The binder covered a patch of short helices and loops on its target, an HMA domain-containing protein. Two cysteine-bearing segments, distant in sequence, contributed to this surface, along with a methionine, a proline, a valine and several charged side chains.

Target sequence: MKKVILSGAVIAILGLASCKNETKKETETATIEASNKMAMTNLSFGVRGNCGMCKKTIENAVNNVEGVTSANWNVDKKKIDVSFDETKTDIMSIHNAIAASGYDTEKVLGDKEAYKNLPGCCQYDHEMKMNQ

Starting design, a helical minibinder of 94 residues: MRRRVRRLLRRIDRTGSRRAMRLLIEMYRRASFERRGEMIKAAEDTALEMGWTKEEADEFLMVISMPGPAAEELGLRVVRRTRRERRRRGTFPW

In silico complex, binder last:
């Protein structure tokens, strides 16, 4: 009984705690959010592909994801290095963007129709080792 | 494979050899997907090494990976054009 009311009061306190003081804390929240804006994440993962033309397509797909600040796919290693803002996107959104362009990642197979529409020189082996 | 592709493409670039172009294309078409990827990378590296632009190399790679009989002549056209453009870009010592 009182525990349920206390839980409801905690929720109401969040509303009430957003009184003048919590509203004034918005500046600190905005400051924290602004600080988090600088917290970039750097990750790497395997992506299949043959050449510089594949590199252009892969990197363009990743750079079109909101929150990505850099993408560099290494042809020899079959590995992409990405930097992105975790408040705007996540790593799986990046994997999915690459796959939508027809390229296999470690986590997501490339879209079959997109792959078939790639130039012949970009139609890599789906058994290619990656992240070398 | 890299050495063979490099040797053929250099010959094509130096001499315009139609036979060398045909051999390169036939090697590509007979290759497994794994070998094709290796050939494409080798051809790209060799083209850039010879002073081709990335755009010229890309066009060449697209052409030699095309099906059908036009690939040979179109490939030779790319080579002739890049040779002309490289001469224009290059500075002769005299």

On the target, the patch comprised N50, C51, G52, M53 and K56, the loop pair V75 and D76, and much of the stretch from Y115 to D125. The binder met it mainly with helices 3 and 4. All structures and all changes in binding described here were computed, and none was checked by experiment. Each step mutated the running best, initially the starting design, and was compared with it.

## Step 1: G37F

G37F put an aromatic ring on helix 3, where the glycine had only grazed target N50. The variant was predicted to bind worse and was set aside. It could not be placed reliably on the target, so its contacts were unknown, but a rigid ring may have been hard to accommodate here.

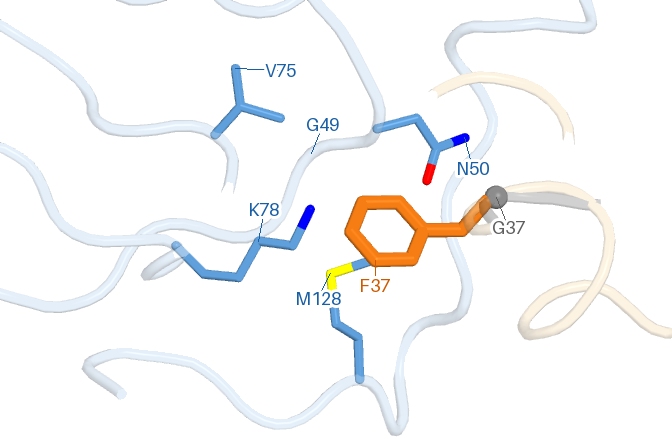
G37F laid onto the earlier design's pose near target N50, V75 and K78, with the old residue in gray, the new one in orange and the target's residues in blue. Each close-up shows one of several predicted models, with close polar atoms joined by dashes; the description keeps to bonds found in a majority of the models.

## Step 2: K41N+E44G

K41N+E44G changed two residues of helix 3. K41 had rested against target V75 and formed a salt bridge with target D76, while E44 had touched target C51 and hydrogen-bonded to the backbone of target G52. The pair underperformed in silico and was dropped. No dependable model of the complex emerged. Shortening both side chains probably sacrificed their interactions, although neither mutation could be blamed individually.

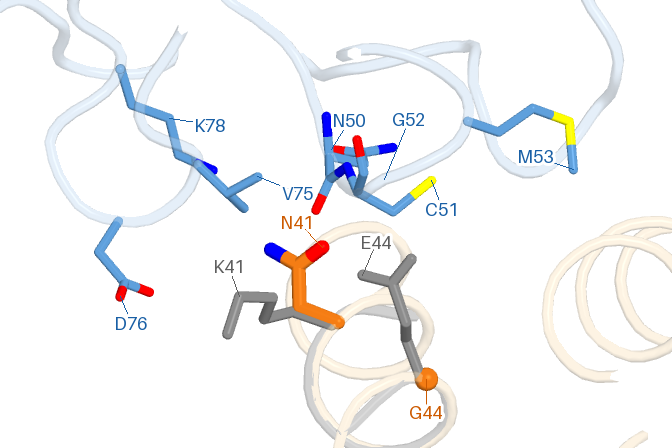
K41N+E44G superimposed on the earlier design's pose, with target C51, G52, V75 and D76.

## Step 3: F33L

F33L replaced a phenylalanine on helix 3 that had leaned on target D125. This variant outperformed the starting design in silico by a wide margin and became the running best. L33 kept the contact, and binder E34 now also packed against target D125. The smaller, aliphatic side chain may have let this end of the helix settle more comfortably against the loop.

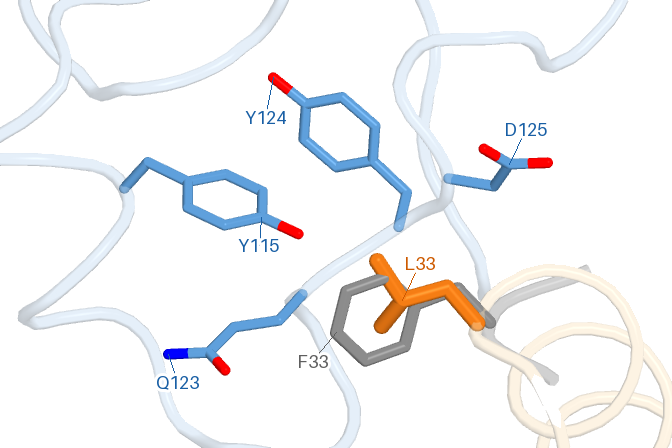
F33L beside target Y115, Q123, Y124 and D125.

## Step 4: S65K

S65K lengthened a helix 4 residue that had nestled against target G120 and C121 and hydrogen-bonded to the backbone of the latter. The mutation was computed to be highly unfavorable and was not kept. The variant's position on the target was uncertain. A serine so close to the target's main chain probably occupied a space too small for a long, charged lysine.

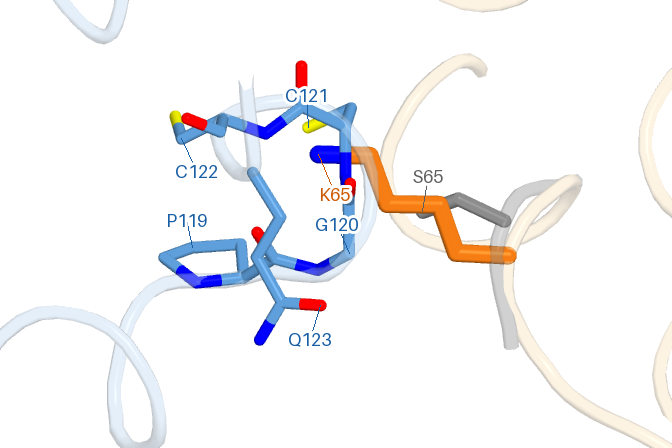
S65K laid onto the earlier design's pose, near target P119, G120 and C121.

## Step 5: E44W

E44W put tryptophan in place of the helix 3 glutamate that touched target C51 and bonded to the backbone of target G52. It was predicted to destabilize the complex greatly, so E44 stayed. W44 lay against target G52 without the hydrogen bond. Binder D58 gained a bond to the backbone of target M53, but binder E34 and K41 lost their packing against target D125 and V75, respectively. The indole could not replace the carboxylate as an acceptor and may also have displaced the helix.

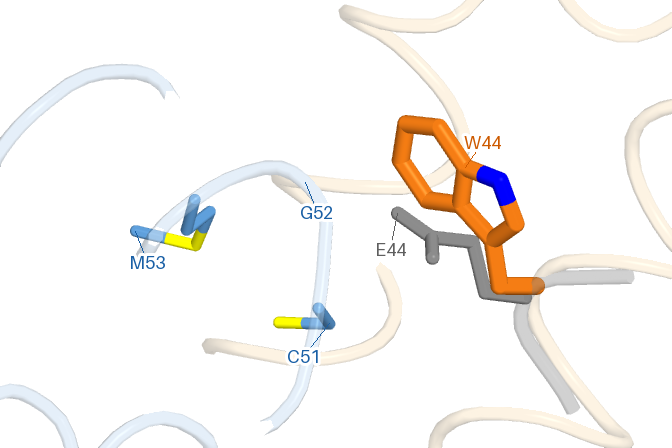
E44W with target C51, G52 and M53.

## Step 6: L61F

On helix 4, L61F enlarged a leucine that sat against target C121. The variant was predicted to bind much worse and was discarded. F61 touched the same cysteine, so the contacts did not explain the loss. Possibly a flat ring fitted the space less well than a branched chain.

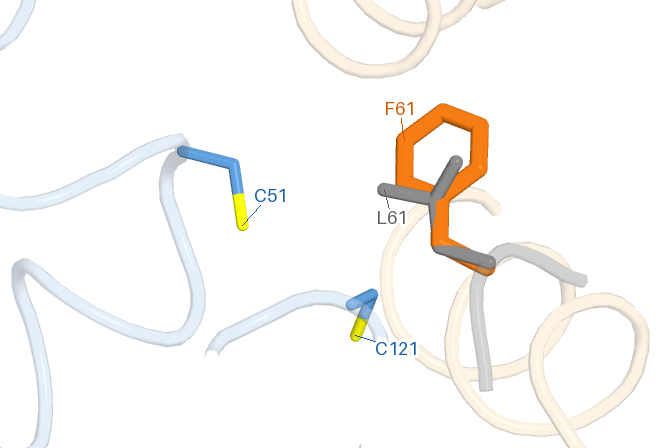
L61F near target C51 and C121.

## Step 7: E34K+K41R

E34K+K41R altered two charged residues on helix 3. E34 had lain against the similarly charged target D125, and K41 had engaged target V75 and D76. Together the mutations were predicted to be beneficial, and both joined L33 in the running best. K34 still touched target D125, and R41 preserved both the packing and the salt bridge. Relief of charge repulsion was a plausible cause, as was arginine's ability to pair with a carboxylate through two nitrogens, but the contributions were not separated.

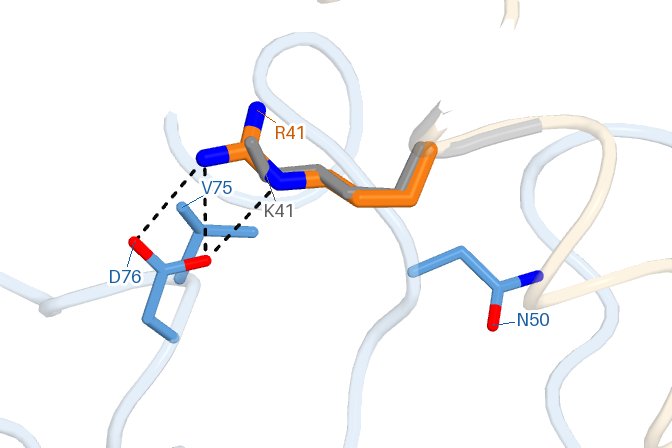
K41R with target N50, V75 and D76.

## Step 8: R41L+D58T

R41L+D58T removed a charge from each of helices 3 and 4. R41 had contacted target V75 and paired with target D76, while D58 had rested on target M53. The double mutant underperformed badly in silico and was rejected. T58 still reached the methionine, whereas L41 merely brushed target N50, V75 and D76. The missing salt bridge offered a likely explanation, though a cost from D58T could not be excluded.

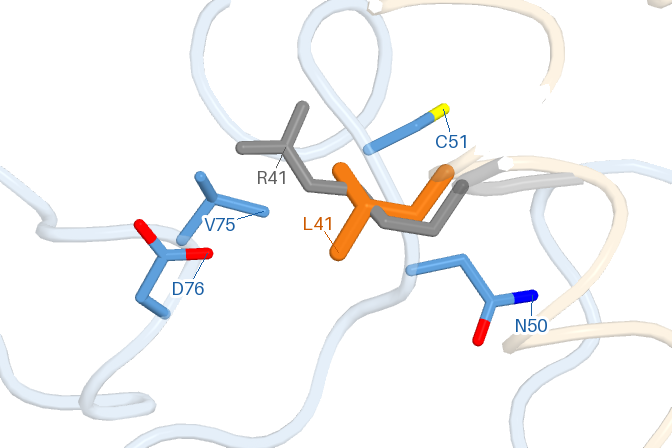
R41L beside target N50, V75 and D76.

## Step 9: E44Y

E44Y substituted tyrosine for the glutamate that met target C51 and the backbone of target G52. Binding was predicted to be worse, and the running best was unchanged. Y44 found no lasting partner. Binder I40 shifted from target C51 to N50, and binder D58 picked up target G52, while binder R41 and M62 lost their packing against target V75 and M53, respectively. The glutamate's hydrogen bond may therefore have helped to position the wider interface.

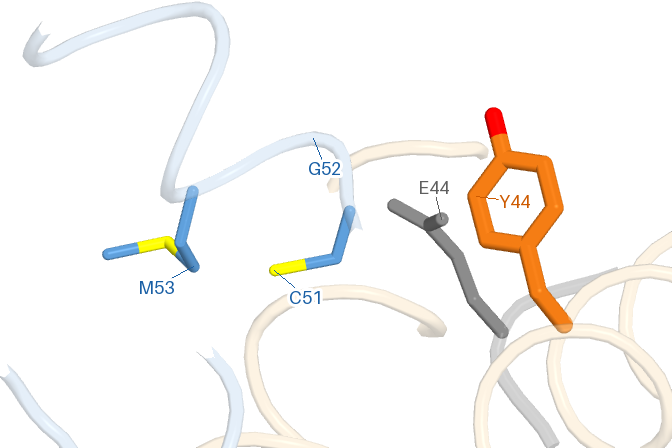
E44Y near target C51, G52 and M53.

## Step 10: I40Y+E44D

I40Y+E44D changed adjacent turns of helix 3. I40 had spanned target C51 and C121, and E44 had engaged target C51 and G52. The combination was predicted to be strongly deleterious and was not retained. Y40 lay against target G120 and C121, D44 scarcely reached the glutamate's partners, and Y28 on binder helix 2 lost its hydrogen bond to the backbone of target G120. Excess bulk at position 40, insufficient reach at 44, or both could have been responsible.

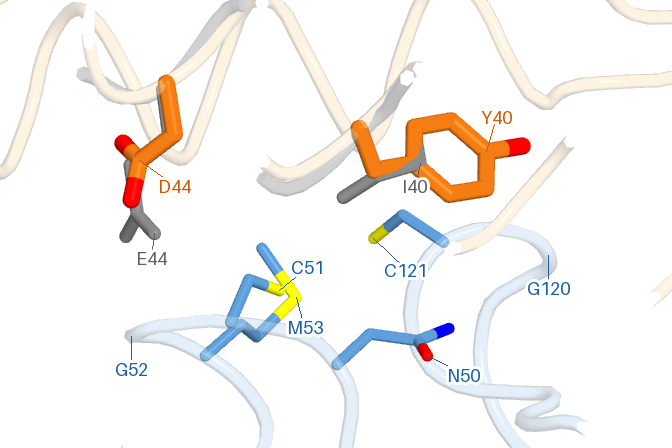
I40Y+E44D with target C51, G52, G120 and C121.

## Step 11: L33F

L33F restored the original phenylalanine where leucine now touched both target Y124 and D125. The reversion was computed to be unfavorable, so L33 remained. F33 contacted only the aspartate. In agreement with step 3, leucine appeared to match the contour of this loop better.

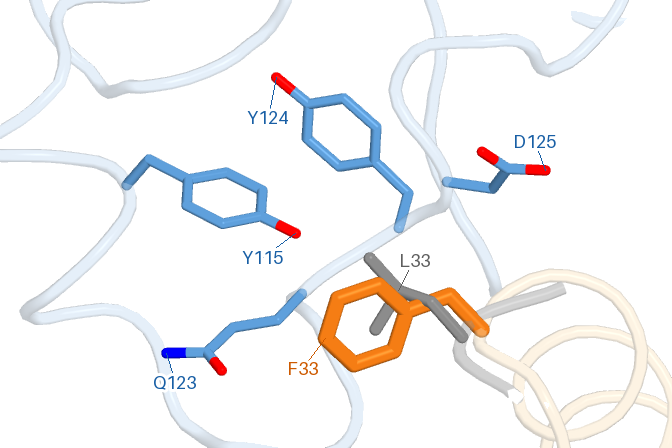
L33F beside target Y115, Q123, Y124 and D125.

## Step 12: G37E+M62Y

G37E+M62Y replaced the glycine that skimmed target N50 and a helix 4 methionine that lay across target M53 and P119. The pair was predicted to be roughly neutral and was not carried forward. E37 packed against target N50 and M128 and formed a salt bridge with target K78, while Y62 kept only the proline contact. Binder R41 now lay near the like charge of target K78, and binder K34 and E44 lost their packing against target D125 and C51, respectively. Gains and losses may have canceled.

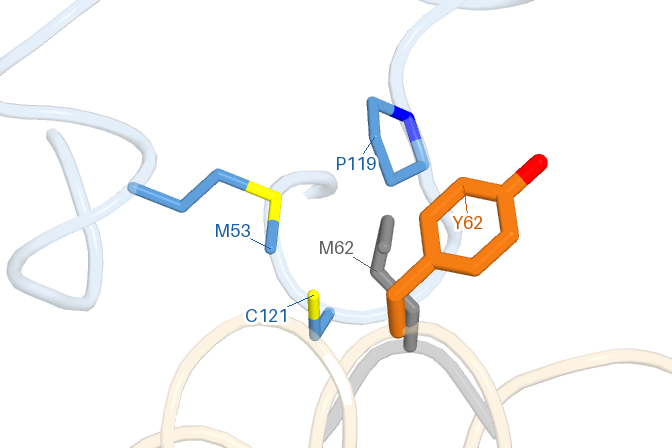
M62Y with target M53, P119 and C121.

## Step 13: K54E

K54E reversed the charge of a helix 4 lysine that had made no consistent contact with the target. The mutation was predicted to stabilize the complex and entered the running best alongside L33, K34 and R41. E54 formed a salt bridge with target K56. The benefit probably came from giving that lysine an acidic partner at no cost to existing contacts.

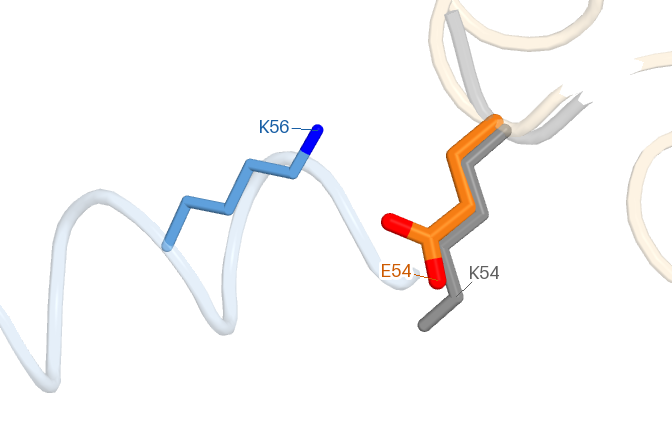
K54E and target K56.

## Step 14: I40Y

I40Y, this time alone, replaced the isoleucine that touched target C51 and C121. The variant was predicted to bind far worse, and I40 was retained. As in step 10, Y40 traded target C51 for G120, and binder Y28 lost its bond to that glycine's backbone. The tyrosine was thus sufficient for a large predicted loss, perhaps because it intruded where Y28 met the target.

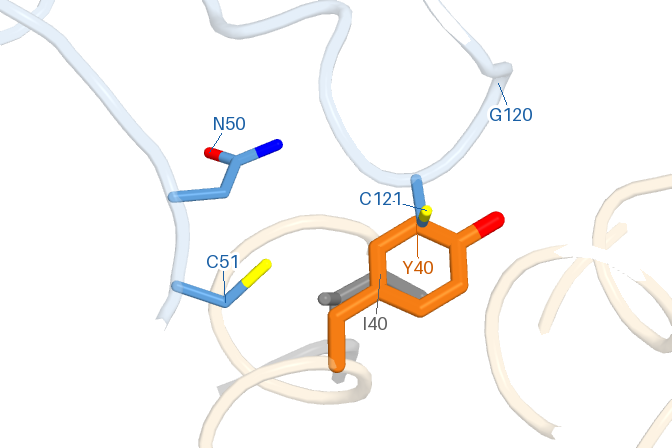
I40Y among target N50, C51, G120 and C121.

## Step 15: I40L

I40L exchanged the same isoleucine, lying against both target cysteines, for its isomer. The change was computed to be very unfavorable and was dropped. L40 touched target N50 and C121 but left C51, which binder L61 now contacted, and the hydrogen bond from binder Y28 disappeared again. Because size and hydrophobicity were conserved, the position seemed to depend on isoleucine's beta-branched shape.

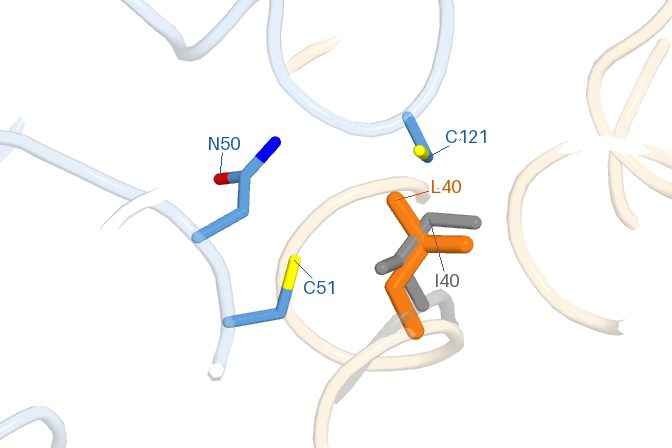
I40L with target N50, C51 and C121.

## Step 16: D58H

D58H replaced a helix 4 aspartate that, in this running best, touched target M53 and formed a salt bridge with target K56. The variant performed about equally in silico, and D58 stayed. H58 packed against target G52, M53 and K56 without the salt bridge. Broader contact from the ring may have compensated for the lost ion pair.

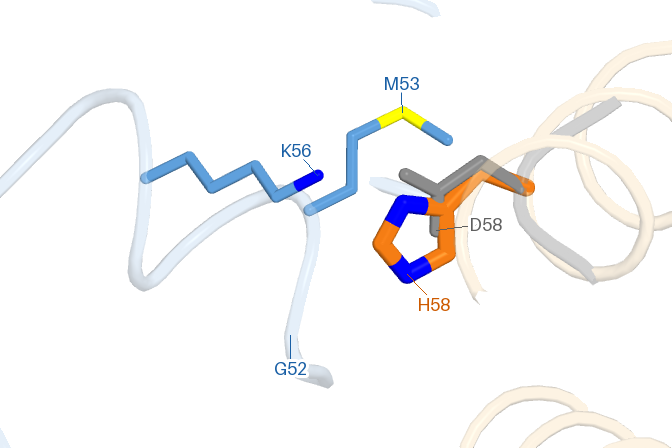
D58H beside target G52, M53 and K56.

## Step 17: L33W

L33W introduced an indole where leucine had met target Y124 and D125. Predicted binding was essentially unchanged, and L33 was kept. W33 contacted target Q123 and D125, while binder K34 lost its packing against the aspartate. Since tryptophan was tolerated and phenylalanine was disfavored, size alone could not explain this position. The contact with target Q123 may have offset what was lost.

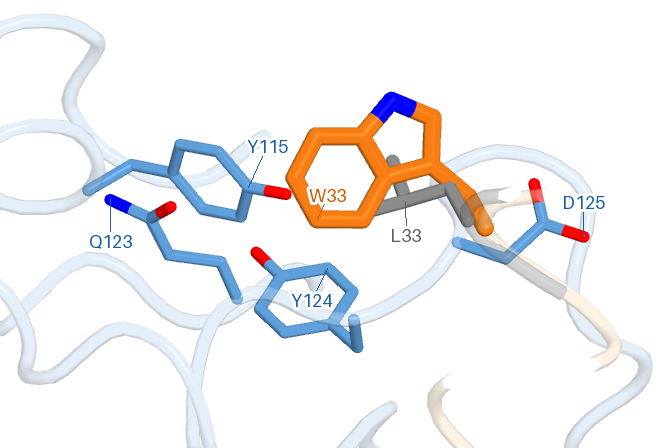
L33W near target Q123, Y124 and D125.

## Step 18: Y28R+E44V

Y28R+E44V changed two residues that hydrogen-bonded to the target's backbone, Y28 at target G120 and E44 at target G52. E44 had also touched target C51. The pair was predicted to destabilize the complex severely and was rejected. R28 preserved its bond, but V44 held no stable contact. Binder I40 slid from target C51 to N50, binder L61 left target C121, and binder D58 gained target G52 while losing its salt bridge to target K56. The resemblance to step 9 pointed toward E44V, without clearing Y28R.

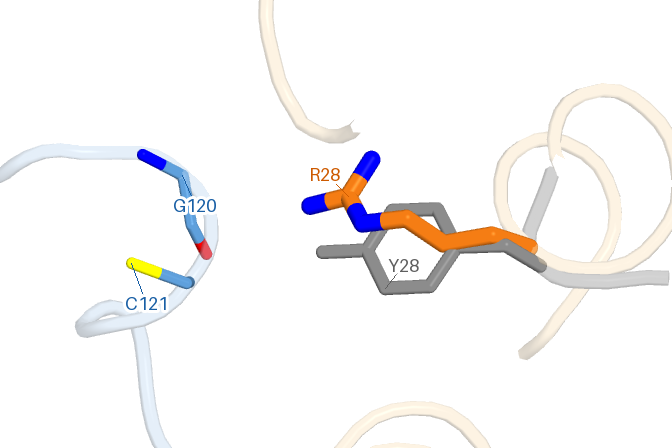
Y28R with target G120 and C121.

## Step 19: G37S+S65R

G37S+S65R enlarged the glycine that lightly touched target N50 and the serine that fitted against target G120 and C121, bonding to the cysteine's backbone. The variant underperformed heavily in silico, leaving the running best in place. Its arrangement on the target could not be predicted with confidence. Crowding at position 65 would agree with step 4, although G37S might also have contributed.

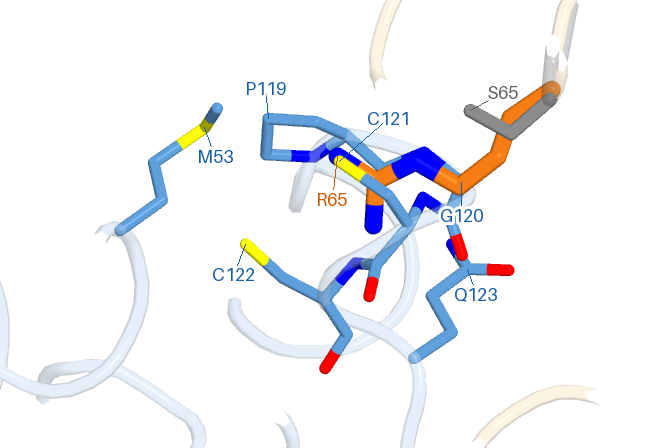
S65R laid onto the earlier design's pose, near target P119, G120 and C121.

## What the predictions favored

The best design overall was that of step 13, carrying F33L+E34K+K41R+K54E. It was predicted to bind far better than the starting design, and its interface was modeled with confidence.

Final sequence: MRRRVRRLLRRIDRTGSRRAMRLLIEMYRRASLKRRGEMIRAAEDTALEMGWTEEEADEFLMVISMPGPAAEELGLRVVRRTRRERRRRGTFPW

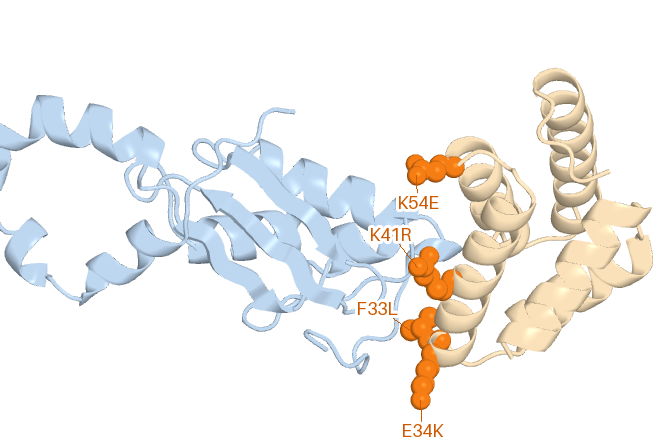
The whole final complex, with the target in pale blue, the binder in pale orange and the side chains that differ from the start as orange spheres.

At the center of the site, the predictions favored precisely shaped aliphatic side chains: isoleucine at binder position 40 against target C51 and C121, and leucine at 61 against target C121. Binder M62 covered target M53 and P119. Around these, binder Y28, E44 and S65 hydrogen-bonded to the target's backbone at G120, G52 and C121, respectively. Every variant that replaced the glutamate or the small serine was predicted to bind worse.

Farther out, the predictions favored leucine at binder position 33 and charges complementary to the target: glutamate at 54 facing target K56 and, tested as a pair, lysine at 34 and arginine at 41 facing target D125 and D76. Tryptophan at 33, histidine at 58 and G37E+M62Y were tolerated without gain. The changes to avoid, by these predictions, were phenylalanine at 33, 37 or 61, leucine or tyrosine at 40, aromatic rings at 44 and long basic side chains at 65. On the less direct evidence of double mutants, they also argued against shortening residue 44 or removing the positive charge at 41.